# Fitting a minibinder to a Nitrospirota nucleotidyltransferase domain

The surface covered by the binder is mostly helical, bordered by strands and loops, and mixes exposed aromatic and aliphatic side chains with charged ones. It belongs to a polymerase beta nucleotidyltransferase domain-containing protein from Nitrospirota. All structures and binding outcomes here are predictions, with no measured affinities behind them.

Target: MDSCDTLIEEIKKLLSPREEIILAYLFGSFSKGIPSSRSDIDIAVLIQEGISEEEYPYGYRSELLTYLIKGLRTNRIDLVILNDASPFLKFQVLRHGKIILSKSENIRIDFQVKVITRYNDVKRLIDIQHRYLSERLKNGTYGKR

Starting binder: MDELEEFLEELAEYFPGRRKREAAKEIVRYIRKYPDNFRAIDRHLYRIAVKYGIPEEEVFYVGVIIYEFLEEQ

Computed backbone of the complex, before any changes:
Amino acid sequence: MDSCDTLIEEIKKLLSPREEIILAYLFGSFSKGIPSSRSDIDIAVLIQEGISEEEYPYGYRSELLTYLIKGLRTNRIDLVILNDASPFLKFQVLRHGKIILSKSENIRIDFQVKVITRYNDVKRLIDIQHRYLSERLKNGTYGKR
Amino acid sequence: MDELEEFLEELAEYFPGRRKREAAKEIVRYIRKYPDNFRAIDRHLYRIAVKYGIPEEEVFYVGVIIYEFLEEQ
Repeated sequence: MDSCDTLIEEIKKLLSPREEIILAYLFGSFSKGIPSSRSDIDIAVLIQEGISEEEYPYGYRSELLTYLIKGLRTNRIDLVILNDASPFLKFQVLRHGKIILSKSENIRIDFQVKVITRYNDVKRLIDIQHRYLSERLKNGTYGKR
Repeated sequence: MDELEEFLEELAEYFPGRRKREAAKEIVRYIRKYPDNFRAIDRHLYRIAVKYGIPEEEVFYVGVIIYEFLEEQ
């Protein structure tokens, strides 16, 4: 088992008991096998909806991060909550990340479908703008501005 | 003409205008500098959206398109 697989197993052991965590990924330099001693461990999680804020008085992300710092014995951890992440981060984690934990294949597939579908929708909108501009340039009306 | 210039010309058909072309060039430069730091790229994409007055979602998805191109090269 290489060092990346060992890290994945260690994180999986820490996250598996946490009922609210449905998916977890390792991404960044550690997932690519090129980390340095100064690299952050990049972890992304998808959590179940409806977690109580009363259970996390300092915020869920901060409490999960503290838990991971203690368990991995390092503070060089960068934690992403996929539920609120940008489309760019979601896409990159799905494309380039390594799975740590999946407690539901239905939720994993649904998450992937939503991210990919939204990407394709935005790509189509960009294509529509291009066609509109090209049509007006061919007609000689648009480029006069 | 090199492959980057051809890509930028093709991208301009999806992401048109001088402002968006300058944003795209800045995105290329940043990804080349920090290709494995997705968090840093993400924060920079947000800053580019603000700097150039481009909708955030559009910049994030153009960021995906640019990243995929650079990785294939």

The 73-residue binder meets the target chiefly through its third and fourth helices. Each design changes binder residues in the parent, the best sequence so far, and is compared with it.

## 1. D42→E + E57→A

Binder D42, in helix 3, hydrogen-bonds to target S86 and touches L89, while E57, in helix 4, forms a salt bridge with target R118. Predicted affinity decreases. Glutamate keeps the hydrogen bond, but alanine gives up the salt bridge. Either the missing charge or the longer side chain at 42 could be responsible.

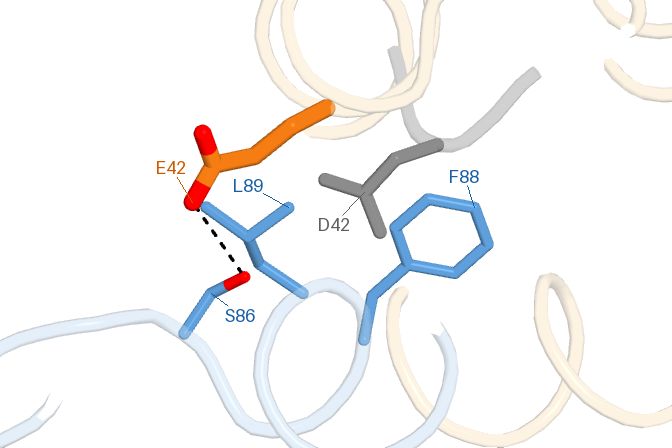
D42→E beside target S86, F88 and L89, with the old side chain gray, the new one orange and the target blue. Each close-up shows one of several predicted models, with close polar atoms joined by dashes; some don't hold up in repeat predictions, and the text doesn't count them.

## 2. P16→G + R39→Q

Loop residue P16 grazes target L133. R39, in helix 3, pairs with target D78 and touches V80 and L89, but lies near the like-charged target R61. The prediction is essentially unchanged. Glycine makes no lasting contact, and glutamine hydrogen-bonds to target D42 and the D78 backbone, perhaps offsetting the lost salt bridge.

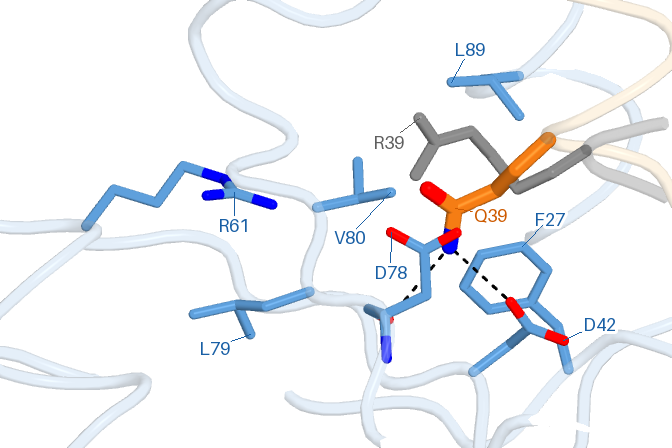
R39→Q among target F27, D42, R61, D78 and V80.

## 3. I41→W + F60→Y

I41, in helix 3, rests on target F88, and F60, in helix 4, covers target S86, P87 and F88. The design is far less likely to bind, by the model, which cannot place it reliably. Both substitutions add bulk around the same ring, so crowding is plausible.

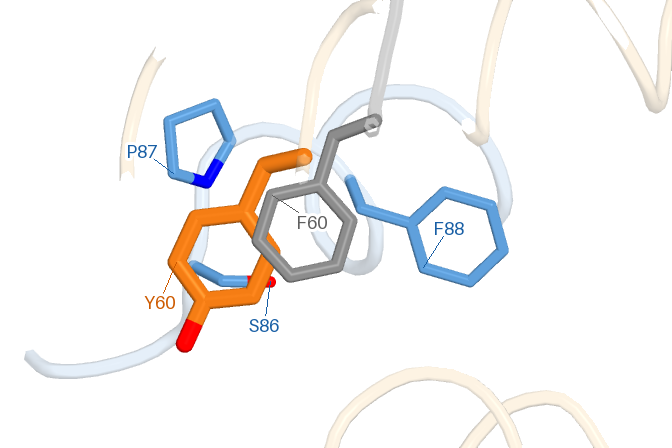
F60→Y with target S86, P87 and F88.

## 4. K20→Y + I41→M

K20, in helix 2, has no persistent target contact, whereas I41 touches target F88. The predicted loss is large. Tyrosine stays off the interface and methionine still reaches F88, although binder Y67 no longer does. These modest differences do not explain so large a drop.

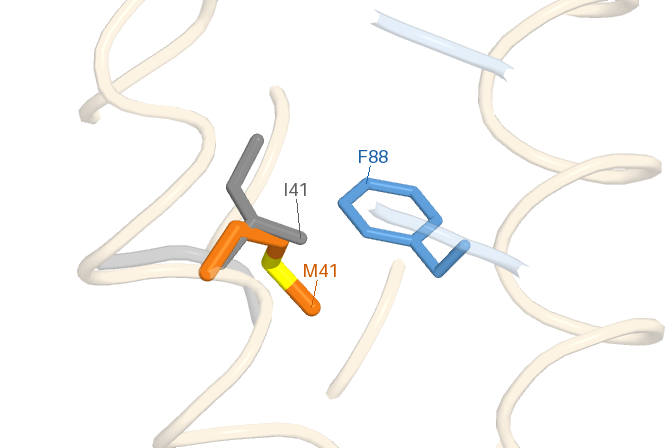
I41→M at target F88, with the old binder superposed on the new pose.

## 5. F15→Q + F38→L

Loop residue F15 does not engage the target, while F38, in helix 3, lies against target F27, Q92 and H96. The design comes out level in the prediction. Q15 remains uninvolved, and leucine trades H96 for F88, suggesting that a nonpolar side chain can serve here without being aromatic.

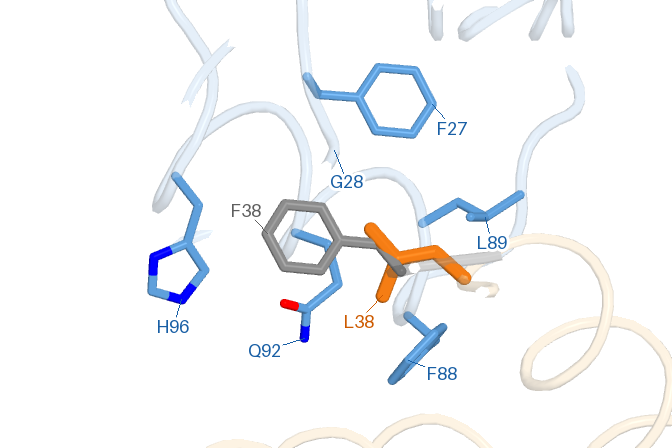
F38→L among target F27, F88, Q92 and H96.

## 6. L45→I + E71→I

L45, in helix 3, contacts target F88, and E71, in helix 4, hydrogen-bonds to target H96. The design falls behind in the prediction. I45 still meets F88, but I71 loses touch with the target. The lost hydrogen bond may matter, as may placing β-branched residues in helices.

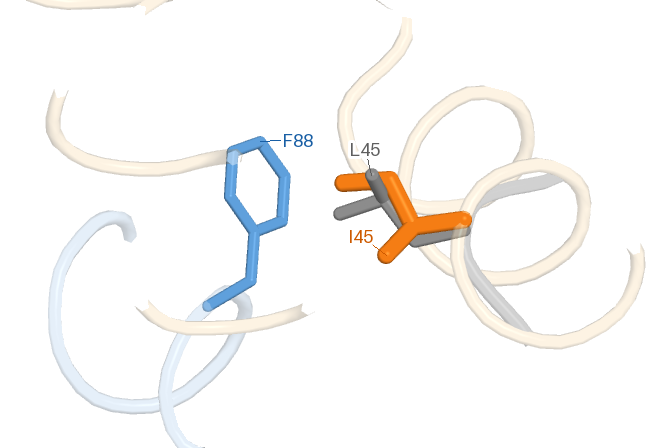
L45→I at target F88, with the old binder superposed on the new pose.

## 7. F38→H + E71→N

F38 and E71 both contact target H96, and F38 also meets F27 and Q92. Predicted affinity decreases. Histidine keeps F27 and Q92, but neither new residue holds H96, which instead bonds to binder E68. Both designs lacking E71 fall behind, hinting that its reach and charge help, though neither isolates it.

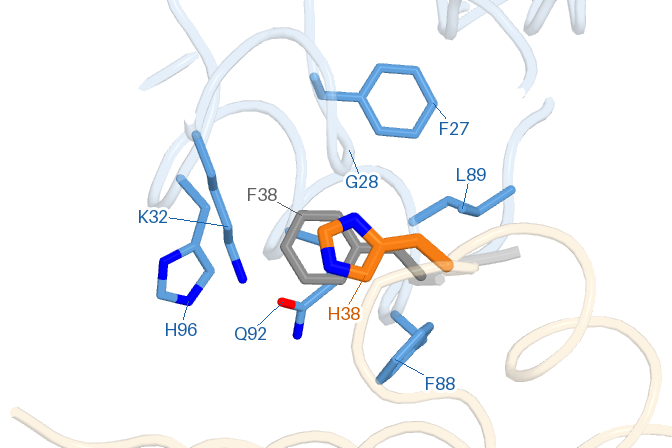
F38→H among target F27, F88, Q92 and H96.

## 8. D42→V + Y61→V

Binder D42 bonds to target S86, and Y61, in helix 4, spans target P87, R118, Y119 and V122. A large predicted loss follows, with no dependable binding arrangement. Valine can neither supply the side-chain hydrogen bond nor match tyrosine's reach, and either shortfall could contribute.

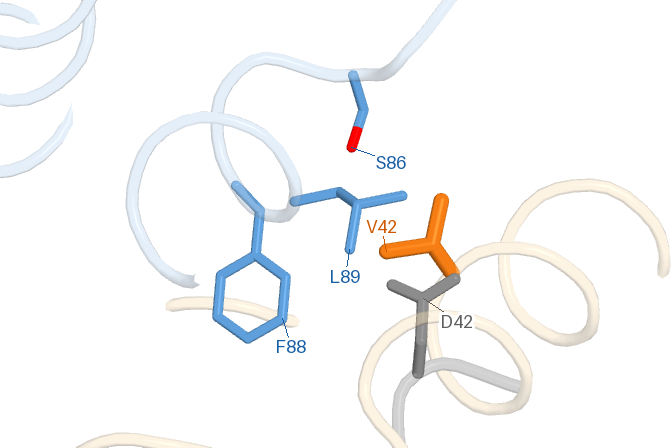
D42→V with target S86, F88 and L89.

## 9. V64→I + Y67→H

In helix 4, V64 sits against target F88, F91 and Y119, while Y67 touches target F88, Q92 and H96 and hydrogen-bonds to K32. Predicted affinity increases, and this design becomes the parent. Isoleucine keeps the same aromatic neighbors and may fill the space between them better. Histidine retains only F88 and Q92, and binder E71 gains a salt bridge with target R95. The credit cannot be divided between the changes.

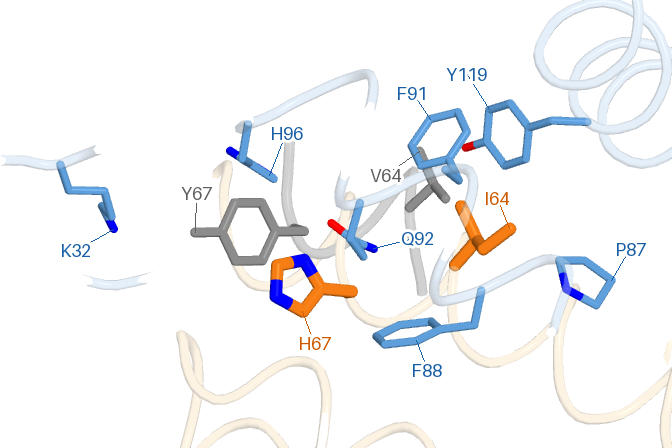
V64→I + Y67→H among target K32, F88, F91, Q92, H96 and Y119.

## 10. F38→H + D42→L

F38 adjoins target F27, Q92 and H96, and binder D42 bonds to target S86 beside F88 and L89. The design comes out far behind in the prediction, its placement uncertain. Histidine accompanied a milder loss in design 7, so removing the polar group at 42 probably adds to the damage.

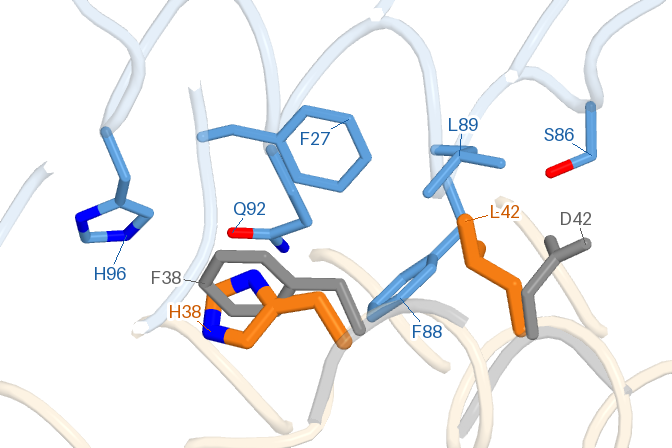
F38→H + D42→L overlaid on the parent's pose, near target F27, S86, F88 and Q92.

## 11. Y61→W + G63→L

Y61 covers target P87, R118, Y119 and V122, and nearby G63 only brushes target F88. Predicted affinity decreases sharply. Tryptophan loses V122, while leucine moves against F88 and binder L45 loses contact with that ring. The added bulk may disturb how the helices sit around it.

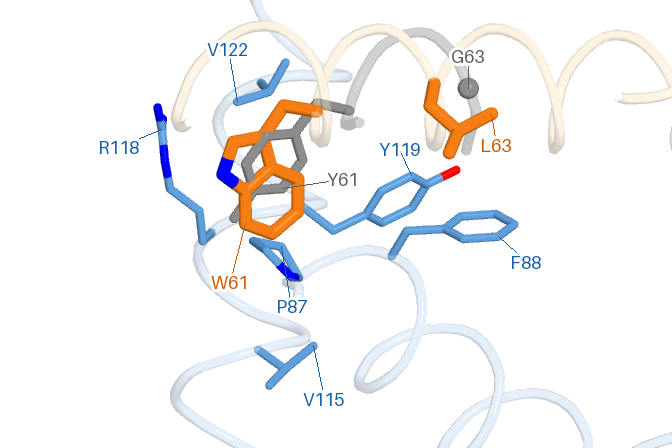
Y61→W + G63→L near target P87, F88, R118, Y119 and V122.

## 12. F38→R + F60→Y

F38 meets target F27, Q92 and H96, and F60 lies over target S86, P87 and F88. By the model, binding is much less likely, and no reliable complex emerges. Arginine brings charge to a position that has accepted leucine. Tyrosine at 60 also appeared in design 3, casting suspicion on its hydroxyl.

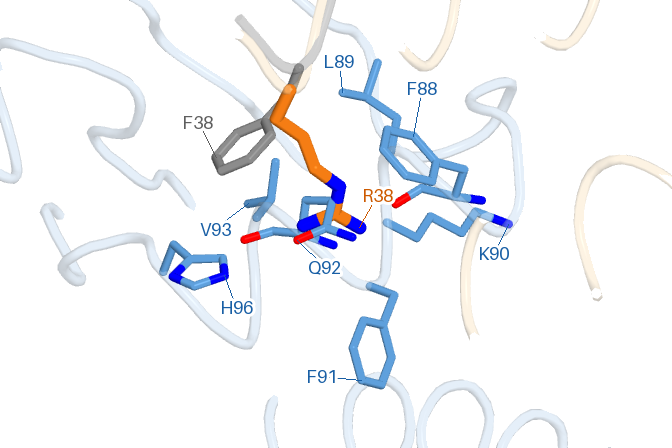
F38→R overlaid on the parent's pose, near target F88, L89, Q92 and H96.

## 13. Y61→D + I65→L

Y61 lies against target P87, R118, Y119 and V122, while I65, a turn further along, skims target Y119, V122 and I126. Predicted affinity holds steady. Aspartate forms a salt bridge with R118 and keeps V122, and leucine touches V122 and K123. Charge pairing may compensate for the missing ring.

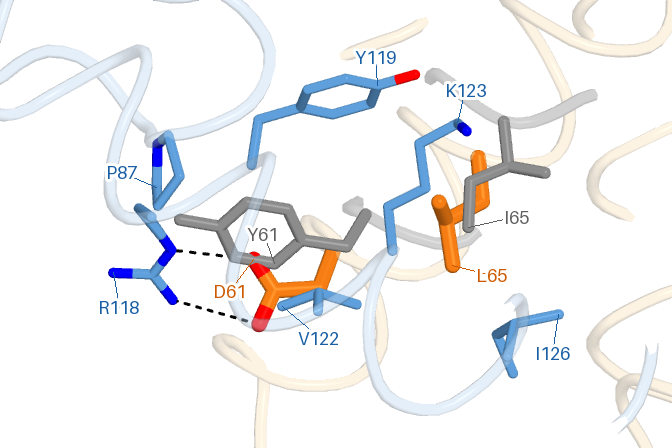
Y61→D + I65→L near target R118, Y119, V122 and K123.

## 14. R39→T + Y61→D

R39 pairs with target D78 close to target R61, and binder Y61 covers the patch around target R118. The result is a predicted gain, and both changes pass into the new parent. Threonine hydrogen-bonds to D78 and touches target F27, while D61 again pairs with R118. Relief of repulsion from target R61 may help, but glutamine also removed that charge without a gain. Threonine's compact fit, or its combination with D61, may therefore matter.

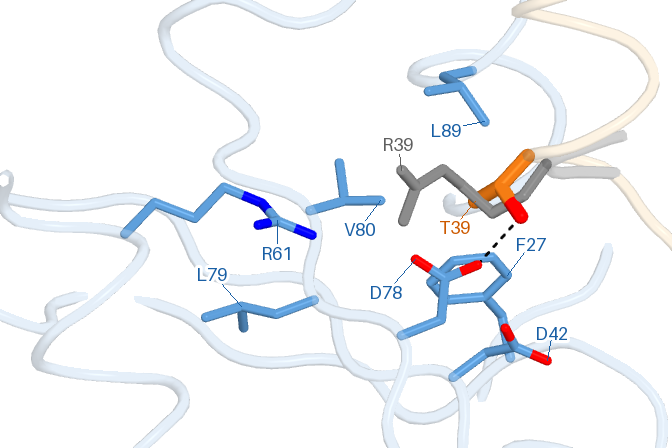
R39→T among target F27, R61, D78, V80 and L89.

## 15. F60→T + D61→Q

F60 covers target S86, P87 and F88, and D61 pairs with target R118. Predicted affinity decreases steeply. Threonine reaches only S86, and glutamine keeps V122 without the salt bridge. Nonpolar coverage and charge pairing disappear together, and both probably count.

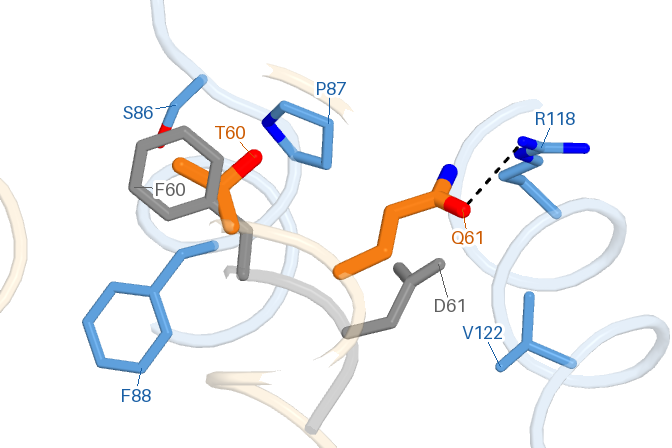
F60→T + D61→Q near target S86, P87, F88, R118 and V122.

## 16. D42→N + E68→Q

Binder D42 bonds to target S86, while E68, in helix 4, bonds to target Y119 and pairs with K123. There is no appreciable predicted gain or loss. Asparagine preserves the contacts at 42, and glutamine rests against target F91 and Y119. Position 42 thus seems to need a short hydrogen-bonding group more than a charge.

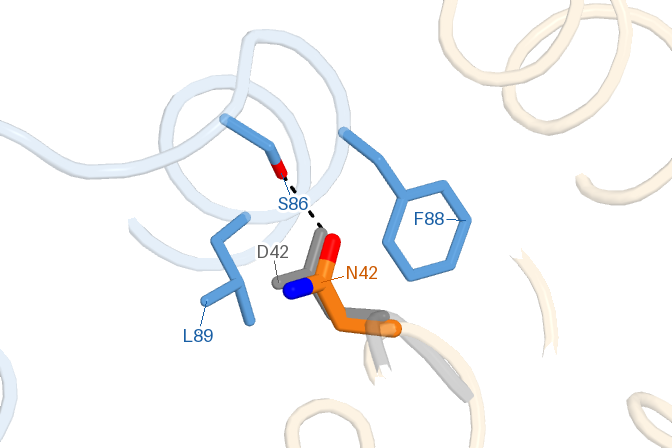
D42→N with target S86, F88 and L89.

## 17. D42→K + F60→Q

Binder D42 and F60 both contact target S86 and F88. The design is far less likely to bind, by the model, and its position is unresolved. Lysine is much longer than the residues tolerated at 42, and glutamine lacks a broad nonpolar face, so both may fit poorly.

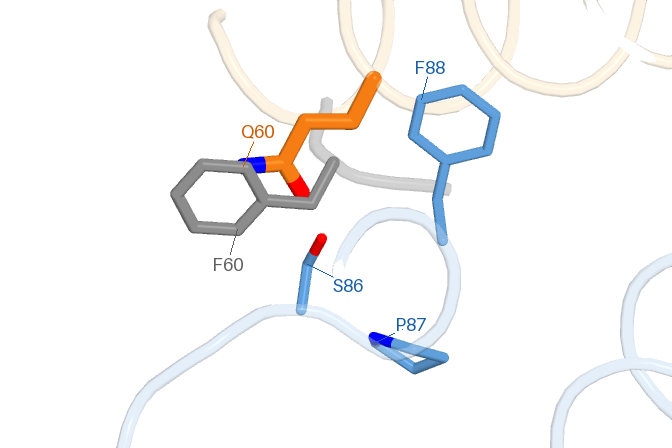
F60→Q with target S86, P87 and F88.

## 18. E13→K + I65→L

E13, in helix 1, touches target Q129 and L133, with a backbone hydrogen bond to Q129. I65 meets target V122 and I126. The design ties with the parent in the prediction. Lysine makes no lasting contact, while leucine keeps both neighbors and adds K123. The contacts of E13 appear dispensable.

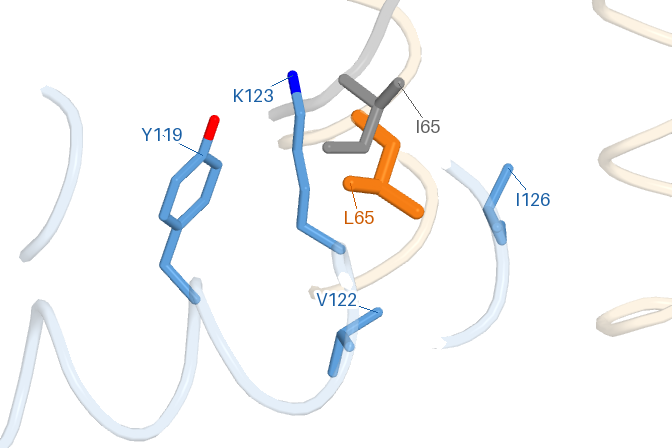
I65→L among target Y119, V122, K123 and I126.

## 19. T39→W + D42→I

T39 hydrogen-bonds to target D78, and binder D42 to target S86. The predicted loss is large. The binder adopts a different pose, with both new residues against target I109 and V113 and tryptophan bonded to D110. Replacing small polar groups with bulky hydrophobic ones probably spoils the original fit.

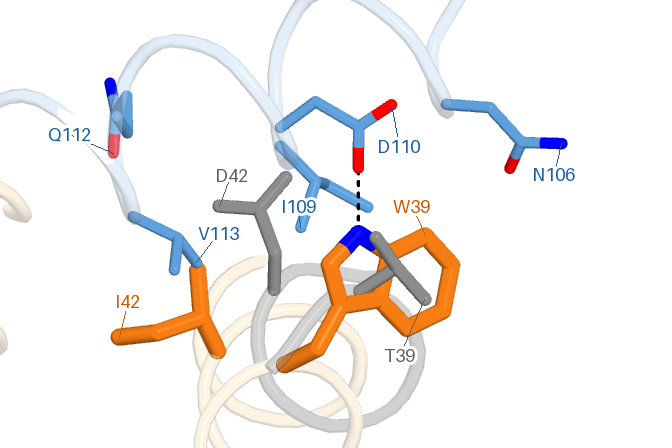
T39→W + D42→I near target N106, I109, D110 and V113, with the old binder superposed on the new pose.

## The resulting binder

Design 14 is the best overall, carrying R39→T + Y61→D + V64→I + Y67→H. It comes out far ahead of the starting binder in the prediction, with a confidently modelled interface.

Final binder: MDELEEFLEELAEYFPGRRKREAAKEIVRYIRKYPDNFTAIDRHLYRIAVKYGIPEEEVFDVGIIIHEFLEEQ

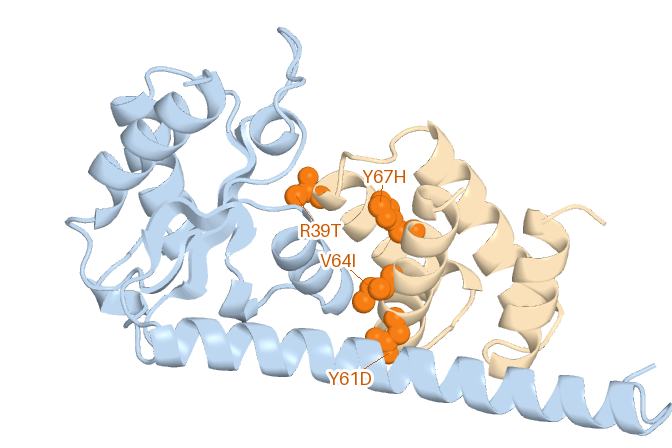
The final complex, with the target pale blue, the binder pale orange and the changed side chains as orange spheres.

## What the target favors

The predictions favor a close nonpolar fit around target P87, F88 and F91, supplied by binder I41, L45, F60 and I64, with H67 alongside. Every design replacing I41 or F60 suffers a large predicted loss, although always with another change present. Position 38 suits phenylalanine or leucine, and position 65 isoleucine or leucine.

Around this center, the model prefers polar partners: threonine at 39 for target D78, aspartate or asparagine at 42 for S86, acidic residues at 57 and 61 for R118, and glutamate at 71 for R95 and H96. The charges at 13 and 68 appear less important.

Since changes were made in pairs, the warnings are also inferences. The predictions argue against extra bulk at 41, 60 or 63, histidine or arginine at 38, and long or hydrophobic side chains at 42.